# A nanobody at the helices and C-terminal tail of a response regulator

The target is a response regulator transcription factor from the Terrabacteria group, possibly one domain of the full protein.

Target sequence: MRAPAEEQLSGREIEVLTLVAQGQSNKDIAKQLHISTATVKTHLIHIYGKLGVSDRTAAVTTALEKGILRLNKS

Starting nanobody, numbered sequentially along the chain: QVQLVQSGGGLVQAGGSLRLSCAASVRIIILQIVGWYRQAPGKQRELVADIDVLGGTKYADSGKGRFTISRDNAKNTVYLQMNRLKPEDTAVYYCHADYYYGGSKEAWGQGTQVTVSS

Folding the sequences together gives this model.
């Protein structure tokens, strides 16, 4: 069953979440994506809402459980 | 929607090297697993190598030690370096990506012929 459109992560949100999973700081993410740290934080708030979580660790864990992030060795 | 454009390939003598490139129409950091498959005449398509979002690599035994997969986020490209090529490496090589957008998605490159002559 497909979630409502506002519950799906956007491409930019997946980029932010992927970089979070790599252990990058908000500052490093902002630098790599050519956006402000305030914008990174806004993306994270939206990601947390869409995933139903409240922090970075839970966001990464939930994304792996849902198949949004994938590893080739698990 | 994701498009993968391959380059590289061609004819090479046994013992030679080739580098295959795969450029994506999106930033490759959204592609969760990117890799290369190959298909030789009369054989099933088989994984050659892939790389995940954390840099984890997986290699088929047939190319282990000779092939290296890498990604270059700045160039938005994934590479397969193939060294010490053998006639048995002759195949069509396909770039492949897994990603997520409202569900699991995948994309395939157009394929490139690699021919290794003895």
């Amino acid at each position: 069953m497909r979630a409502p459109a506002e519950e799906q992560l956007s491409g930019r949100e997946i980029e932010v979440l992927t970089l979070v999973a790599q252990g990058q700081s908000n500052k490093d993410i902002a630098k790599q994506l050519h956006i402000s740290t305030a914008t990174v934080k806004t993306h994270l708030i939206h990601i947390y809402g869409k995933l139903g979580v409240s922090d970075r660790t839970a966001a990464v864990t939930t994304a792996l459980e849902k198949g949004i992030l994938r590893l080739n060795k698990s | 929607q994701v498009q993968l454009v391959q380059s590289g390939g061609g004819l090479v003598q046994a013992g030679g090297s080739l580098r295959l490139s795969c450029a994506a129409s999106v930033r490759i950091i959204i592609l969760q697993i990117v890799g290369w498959y190959r298909q030789a005449p009369g054989k099933q398509r088989e994984l050659v190598a892939d790389i995940d979002v954390l840099g984890g690599t997986k290699y088929a035994d047939s190319g282990k030690g000779r092939f290296t997969i890498s990604r270059d986020n700045a160039k938005n490209t994934v590479y397969l370096q193939m060294n010490r090529l053998k006639p048995e490496d002759t195949a069509v090589y396909y770039c492949h990506a897994d990603y997520y957008y409202g569900g699991s998605k995948e994309a395939w490159g157009q394929g490139t012929q690699v021919t290794v002559s003895s």

Every structure and every outcome below was computed, not measured.

## CDR2 and CDR3 at the target's tail

The complex formed by the target and the binder bearing proline in place of Leu54 and phenylalanine in place of Tyr99 was likely far looser than with the parent, here the starting design. Leu54, in CDR2, had packed against the target's Ala21, Gln22 and Leu71, while the backbone of Tyr99, in CDR3, hydrogen-bonded to Arg70. The model found no dependable arrangement for the new pair. Proline's rigid ring may have suited this spot poorly, but the two replacements were not separated. The parent stayed.

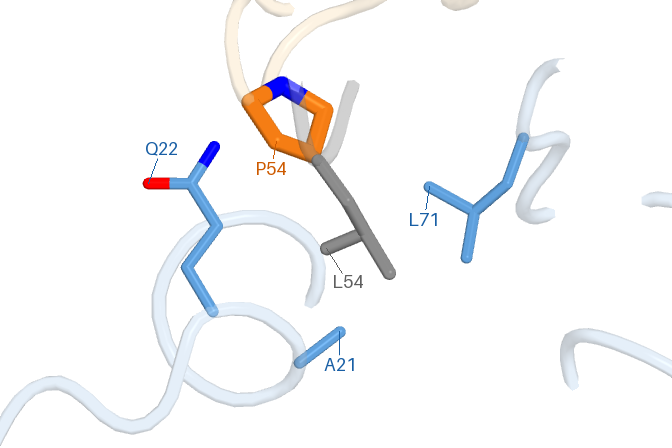
Proline in place of Leu54, with the old side chain in gray, the new one in orange and the target's Ala21, Gln22 and Leu71 in blue. Each close-up shows one of several predicted models, with close polar atoms joined by dashes; only those that persist from model to model count as bonds in the text.

The next design was scored with tyrosine in place of Arg27 and leucine in place of Tyr100. Predicted verdict: a loss. Arg27, in CDR1, had formed a salt bridge with the target's Glu15; Tyr27 had only marginal contact with the target's Gln32 and His34. Leu100, in CDR3, kept the packing on Ile68 and added Ile14. The lost charge pairing probably mattered, though Ile29 also gave up its contacts with Glu15 and Thr18. The parent was kept.

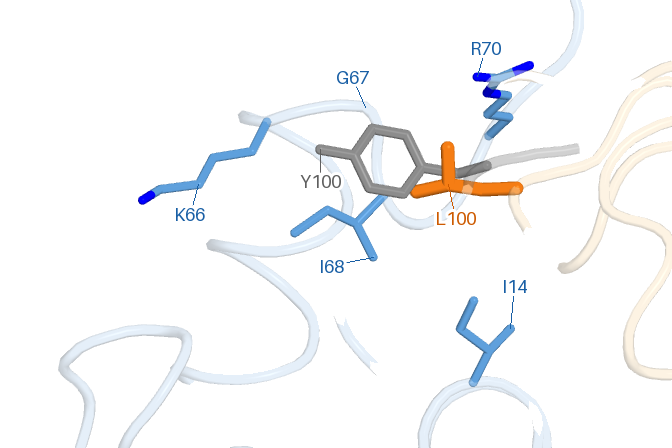
Leucine in place of Tyr100, near the target's Ile14, Ile68 and Arg70.

Now, when it came to asparagine in place of Asp52 and glutamic acid in place of Asp98, binding to the target was predicted to get worse. Asp52, in CDR2, had packed on Leu71 and Asn72 and hydrogen-bonded to the backbone of Asn72. Asn52 bonded to the backbone of Leu71 instead. In CDR3, Glu98 gained salt bridges with Arg70 and Lys73, but Asp50 and Gly56 lost their hydrogen bonds to Asn72. The loss may reflect that weakened grip on Asn72. Neither replacement was carried forward.

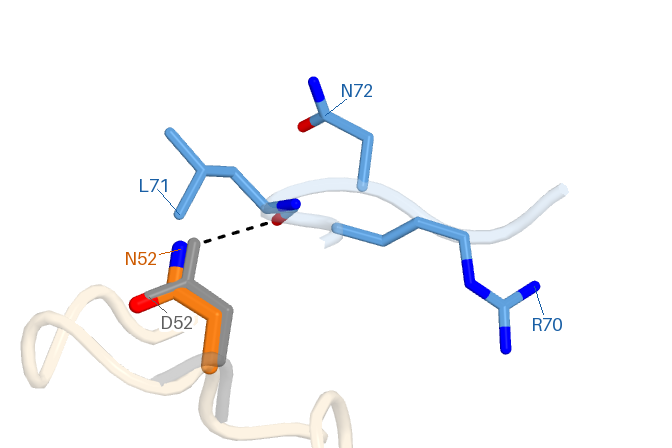
Asparagine in place of Asp52, beside the target's Arg70, Leu71 and Asn72.

The complex formed by the target and the binder bearing isoleucine in place of Val53 and phenylalanine in place of Tyr99 was likely tighter than with the parent. In CDR2, Val53 had packed on Thr18; the larger Ile53 also reached Leu69 and Leu71, and its backbone still hydrogen-bonded to Gln22. Phe99 lost the backbone bond to Arg70, while Asp98 gained a salt bridge with that residue. The extra hydrophobic contact at position 53 plausibly helped, but the pair was tested together. Both replacements entered the new parent.

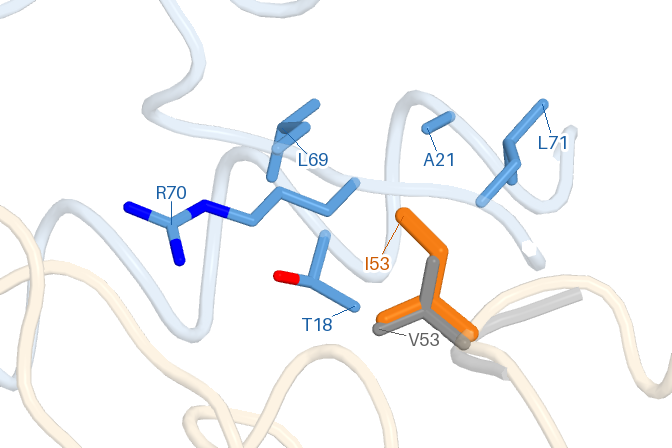
Isoleucine in place of Val53, near the target's Thr18, Leu69 and Leu71.

Leucine in place of Asp50 and tyrosine in place of Asp52 were scored next. Predicted verdict: a large loss. Both CDR2 aspartates had hydrogen-bonded to Asn72, Asp52 through that residue's backbone, and Asp52 had also packed on Leu71. The modeled complex never settled convincingly with the replacements. Leucine's side chain cannot form hydrogen bonds, which may have contributed, but the separate effects are unknown. The parent remained.

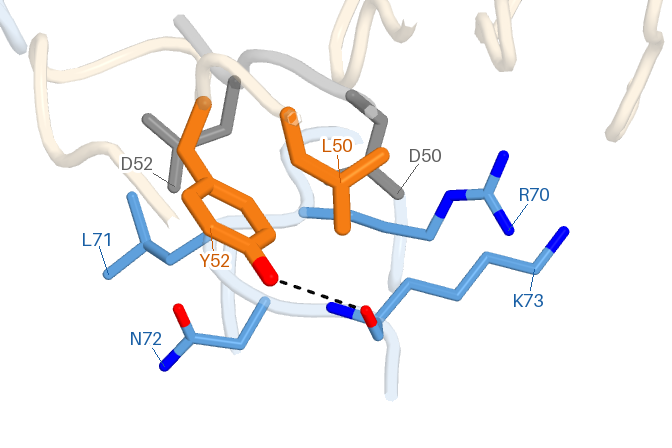
Leucine in place of Asp50 and tyrosine in place of Asp52, near the target's Leu71, Asn72 and Lys73.

## CDR1 between Glu15 and Arg70

Now, when it came to phenylalanine in place of Ile29 and isoleucine in place of Gln32, binding to the target was predicted to get much worse. Ile29 had packed on Glu15 and Leu19, with a backbone hydrogen bond to Thr18. Gln32 had packed on Leu69 and Arg70 and bonded to the backbone of Arg70. No reliable placement emerged for either new side chain. Ile32 could not replace glutamine's side-chain hydrogen bond, a possible part of the loss. The parent was unchanged.

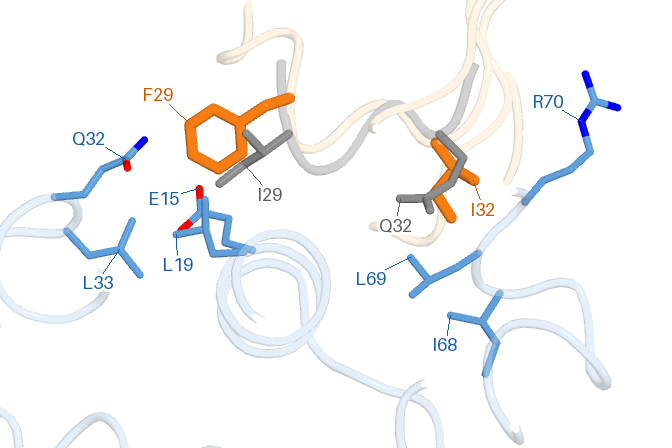
Phenylalanine in place of Ile29 and isoleucine in place of Gln32, around the target's Glu15, Leu19, Leu69 and Arg70.

The complex formed by the target and the binder bearing glutamic acid in place of Gln32 and phenylalanine in place of Tyr100 was likely far looser than with the parent. Gln32 had held the same contacts with Leu69 and Arg70, and Tyr100 had packed on Ile68. The modeled interface was too uncertain to show what replaced them. A negative charge near Arg70 might have been expected to help, so the contacts do not explain the result. Neither replacement was kept.

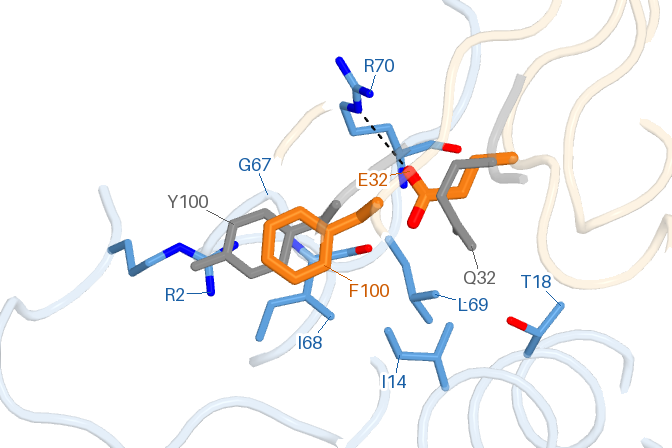
Glutamic acid in place of Gln32 and phenylalanine in place of Tyr100, near the target's Ile68, Leu69 and Arg70.

Another design was scored with leucine in place of Ile33 and methionine in place of Phe99. Predicted verdict: a large loss. Ile33, in CDR1, had packed on Arg70, Leu71 and Asn72, whereas Phe99, in CDR3, had made only slight contact with Arg70. The new pose was untrustworthy. Both replacements stayed hydrophobic, so perhaps side-chain shape mattered, but the contacts cannot settle it. The parent stood.

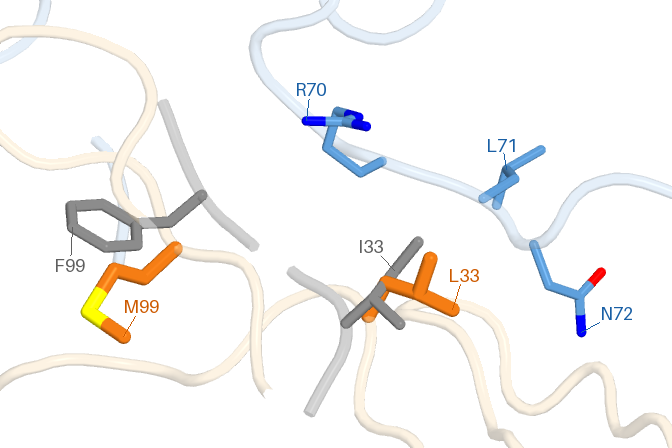
Leucine in place of Ile33 and methionine in place of Phe99, beside the target's Arg70, Leu71 and Asn72.

## CDR2 around Asn72 and Leu71

Now, when it came to serine in place of Gly56 and glutamic acid in place of Gly102, binding to the target was predicted to get better. Gly56, in CDR2, had only brushed Asn72; Ser56 hydrogen-bonded to it through both backbone and side chain. In CDR3, Gly102 had made no lasting contact, and Glu102 came only slightly near Gln8. Serine's added polar group probably helped, though the pairing leaves its share uncertain. Both replacements joined the parent.

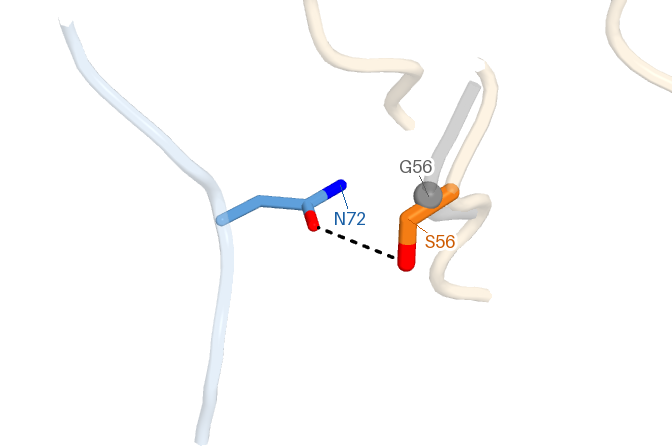
Serine in place of Gly56, next to the target's Asn72.

The complex formed by the target and the binder bearing isoleucine in place of Leu54 was likely far looser than with the parent. This replacement was tested alone. Leu54 had packed on Gln22 and Leu71; Ile54 kept only Leu71. Ile30 also lost Gly11, and Tyr101 lost Ile14. Isoleucine is as greasy as leucine but differently branched, so shape was the likelier problem. Leu54 was retained.

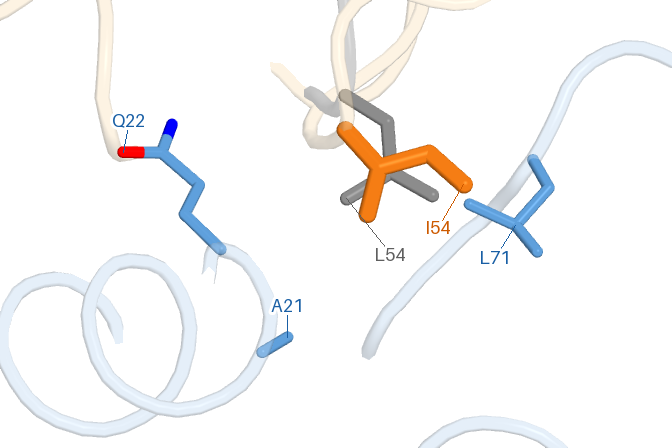
Isoleucine in place of Leu54, near the target's Ala21, Gln22 and Leu71.

## CDR1 and CDR3 beside the helices

Lysine in place of Ile29 and glutamic acid in place of Tyr100 were scored together. Predicted verdict: a large loss. Ile29 had packed on Glu15 and Leu19 and made its backbone bond to Thr18, while Tyr100 had packed on Ile68. The model gave no trustworthy pose. Placing charges where Leu19 and Ile68 had met hydrophobic side chains may have been costly, though the two effects cannot be divided. The parent was retained.

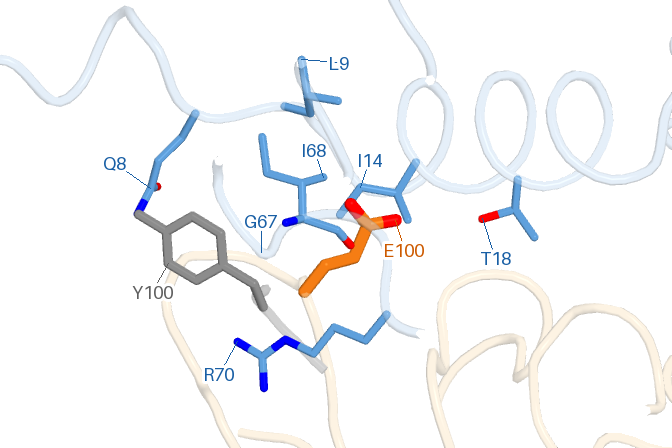
Glutamic acid in place of Tyr100, laid onto the earlier design's pose, near the target's Ile14, Ile68 and Arg70.

Now, when it came to tyrosine in place of Arg27, binding to the target was predicted to get much worse. Here the replacement stood alone. Arg27 had paired with Glu15 despite sitting near the like-charged Arg12; Tyr27 found no stable partner. Ile29 also lost Glu15, Leu19 and its backbone bond to Thr18. Loss of the positive charge facing Glu15 is the likely reason. Arg27 stayed.

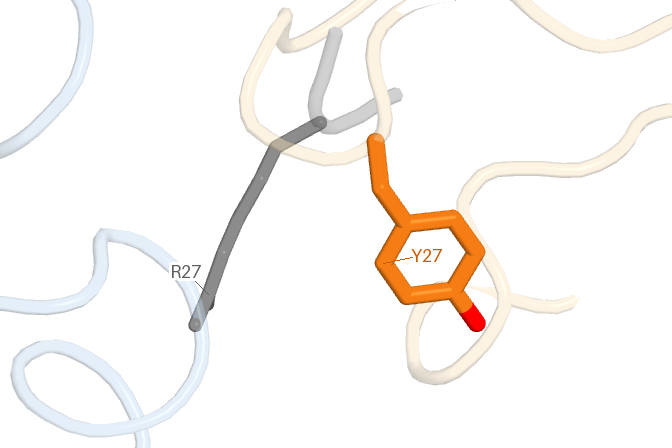
Tyrosine in place of Arg27, with the old binder laid onto the new pose and no target residue close enough to be drawn.

## CDR3 at Arg70

The complex formed by the target and the binder bearing glutamic acid in place of Asp98 and histidine in place of Gly103 was likely no different from the parent. Asp98 had formed a salt bridge with Arg70, and Glu98 preserved it. Gly103 and His103 alike made only faint contact with Gln8. The retained negative charge probably explains why so little changed. The parent was left as it was.

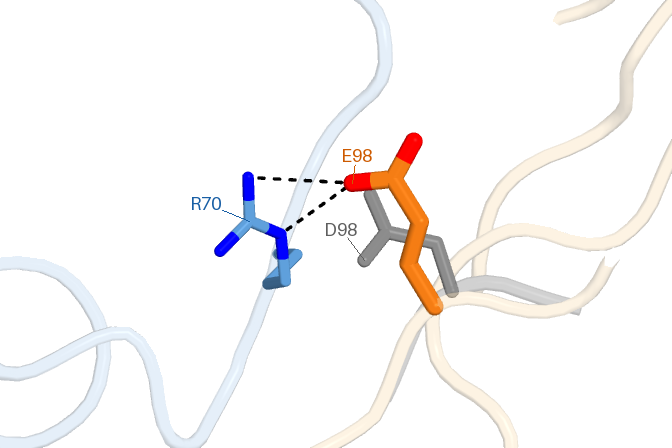
Glutamic acid in place of Asp98, facing the target's Arg70.

## The CDR2 tip and Glu102

Phenylalanine in place of Leu54 and glycine in place of Glu102 were scored next. Predicted verdict: a large loss. Leu54 had packed on Gln22 and Leu71; Phe54 touched Ala21, Leu64 and Leu71 but gave up Gln22. Gly102 lost the faint contact with Gln8. Elsewhere, Ile30 lost Ile14 and Ile53 lost Leu71. The bulkier ring may have disturbed its neighbors, but it was not tested alone. The parent stayed in place.

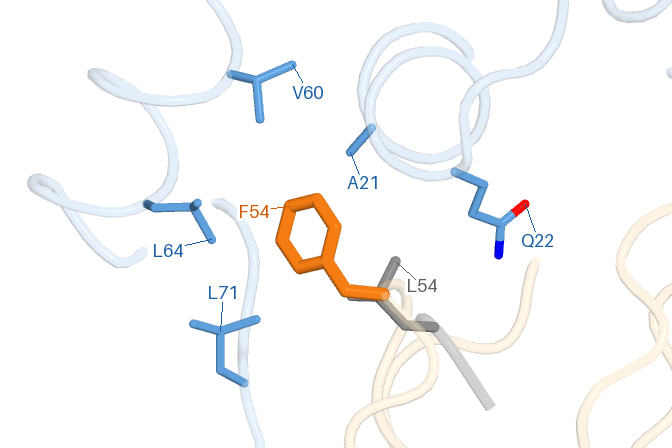
Phenylalanine in place of Leu54, near the target's Ala21, Gln22, Leu64 and Leu71.

Now, when it came to valine in place of Ile53 and glycine in place of Glu102, binding to the target was predicted to get much worse. Val53 kept Thr18, Leu69 and the backbone bond to Gln22, but lost Leu71. Gly102 still only grazed Gln8, and Ser56 lost its side-chain hydrogen bond to Asn72. Valine's smaller side chain may explain the missing Leu71 contact, though the replacements' shares remain unknown. Ile53 and Glu102 were kept.

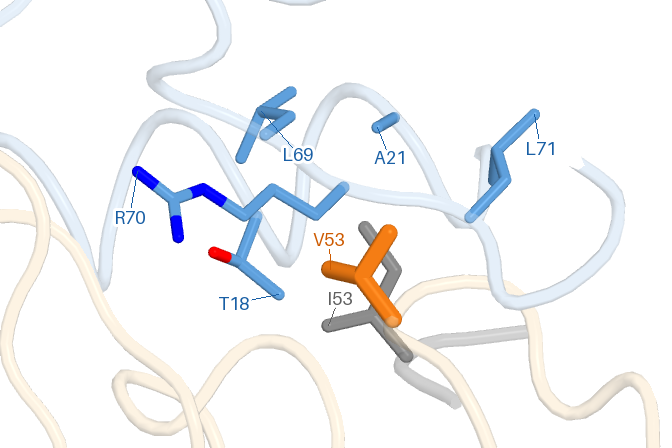
Valine in place of Ile53, around the target's Thr18, Leu69 and Leu71.

## CDR1 and CDR3 across the surface

The complex formed by the target and the binder bearing proline in place of Gln32 and phenylalanine in place of Tyr101 was likely far looser than with the parent. Gln32 had packed on Leu69 and Arg70 and bonded to the backbone of Arg70; Tyr101, in CDR3, had packed on Gly11 and Ile14. No stable picture of the new contacts emerged. Proline lacks glutamine's polar side chain, a plausible contributor, but the pair was inseparable. The parent was preserved.

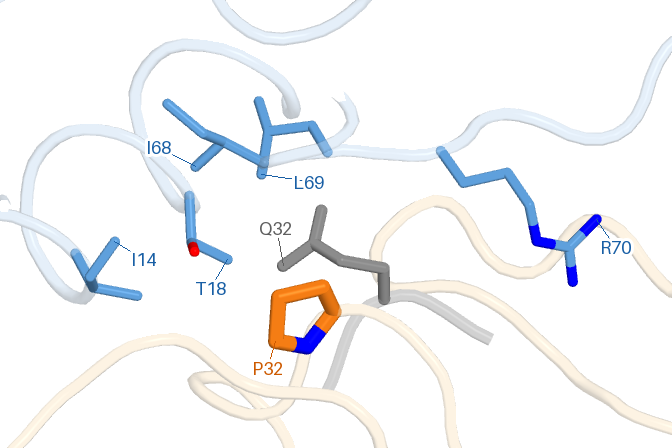
Proline in place of Gln32, near the target's Thr18, Leu69 and Arg70.

Leucine in place of Ile29 was scored by itself. Predicted verdict: a gain. Leu29 kept the packing on Glu15 and Leu19 and the backbone hydrogen bond to Thr18. Nearby, Ile30 lost its packing on Glu15. These contacts do not explain the improvement; a subtler difference in fit is possible. Leu29 entered the parent.

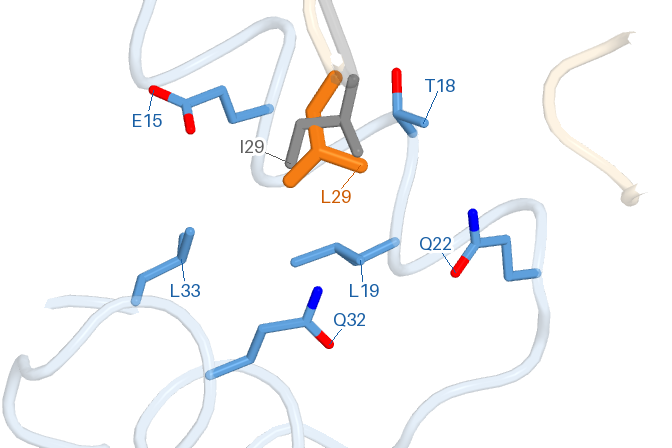
Leucine in place of Ile29, beside the target's Glu15, Thr18 and Leu19.

That last design was the best overall, with binding predicted to be far better than the start's. It carried Leu29, Ile53, Ser56, Phe99 and Glu102.

Final nanobody: QVQLVQSGGGLVQAGGSLRLSCAASVRILILQIVGWYRQAPGKQRELVADIDILGSTKYADSGKGRFTISRDNAKNTVYLQMNRLKPEDTAVYYCHADFYYEGSKEAWGQGTQVTVSS

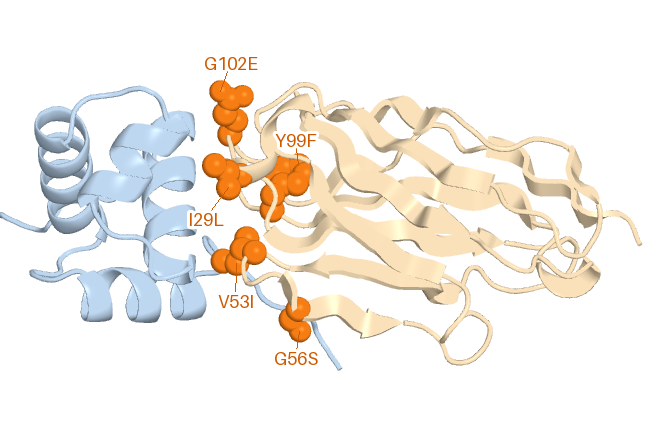
The whole final complex, with the target in pale blue, the binder in pale orange and the side chains that differ from the start as orange spheres.

## What this target wants from a binder

The predictions favor a positive charge at position 27, facing the target's Glu15: tyrosine failed there even when tested alone. They favor leucine at 29, near Leu19; phenylalanine and lysine fared badly, but only in paired designs.

In CDR2, leucine at 54 looks important beside Gln22 and Leu71, since isoleucine alone brought a large predicted loss. Isoleucine at 53 is favored over valine for its reach to Leu71, although both comparisons included another replacement. Around Asn72, polar side chains at 50, 52 and 56 look useful, with aspartate favored at the first two and serine at the third. This evidence, too, comes from pairs.

Near Arg70, glutamine at 32 is the cautious choice: isoleucine, glutamic acid and proline all accompanied large losses, never alone. A negative charge at 98 seems useful, and aspartate and glutamate looked interchangeable in the final background. Tyrosine at 100, against Ile68, is also worth keeping, as is isoleucine at 33, though their alternatives were tested only in pairs.

The predictions therefore advise against removing the charge at 27, reshaping leucine at 54, or casually trading away the polar contacts at Asn72 and Arg70. Glutamic acid at 102 came with a gain and its removal with losses, but its faint contacts leave its own value unclear.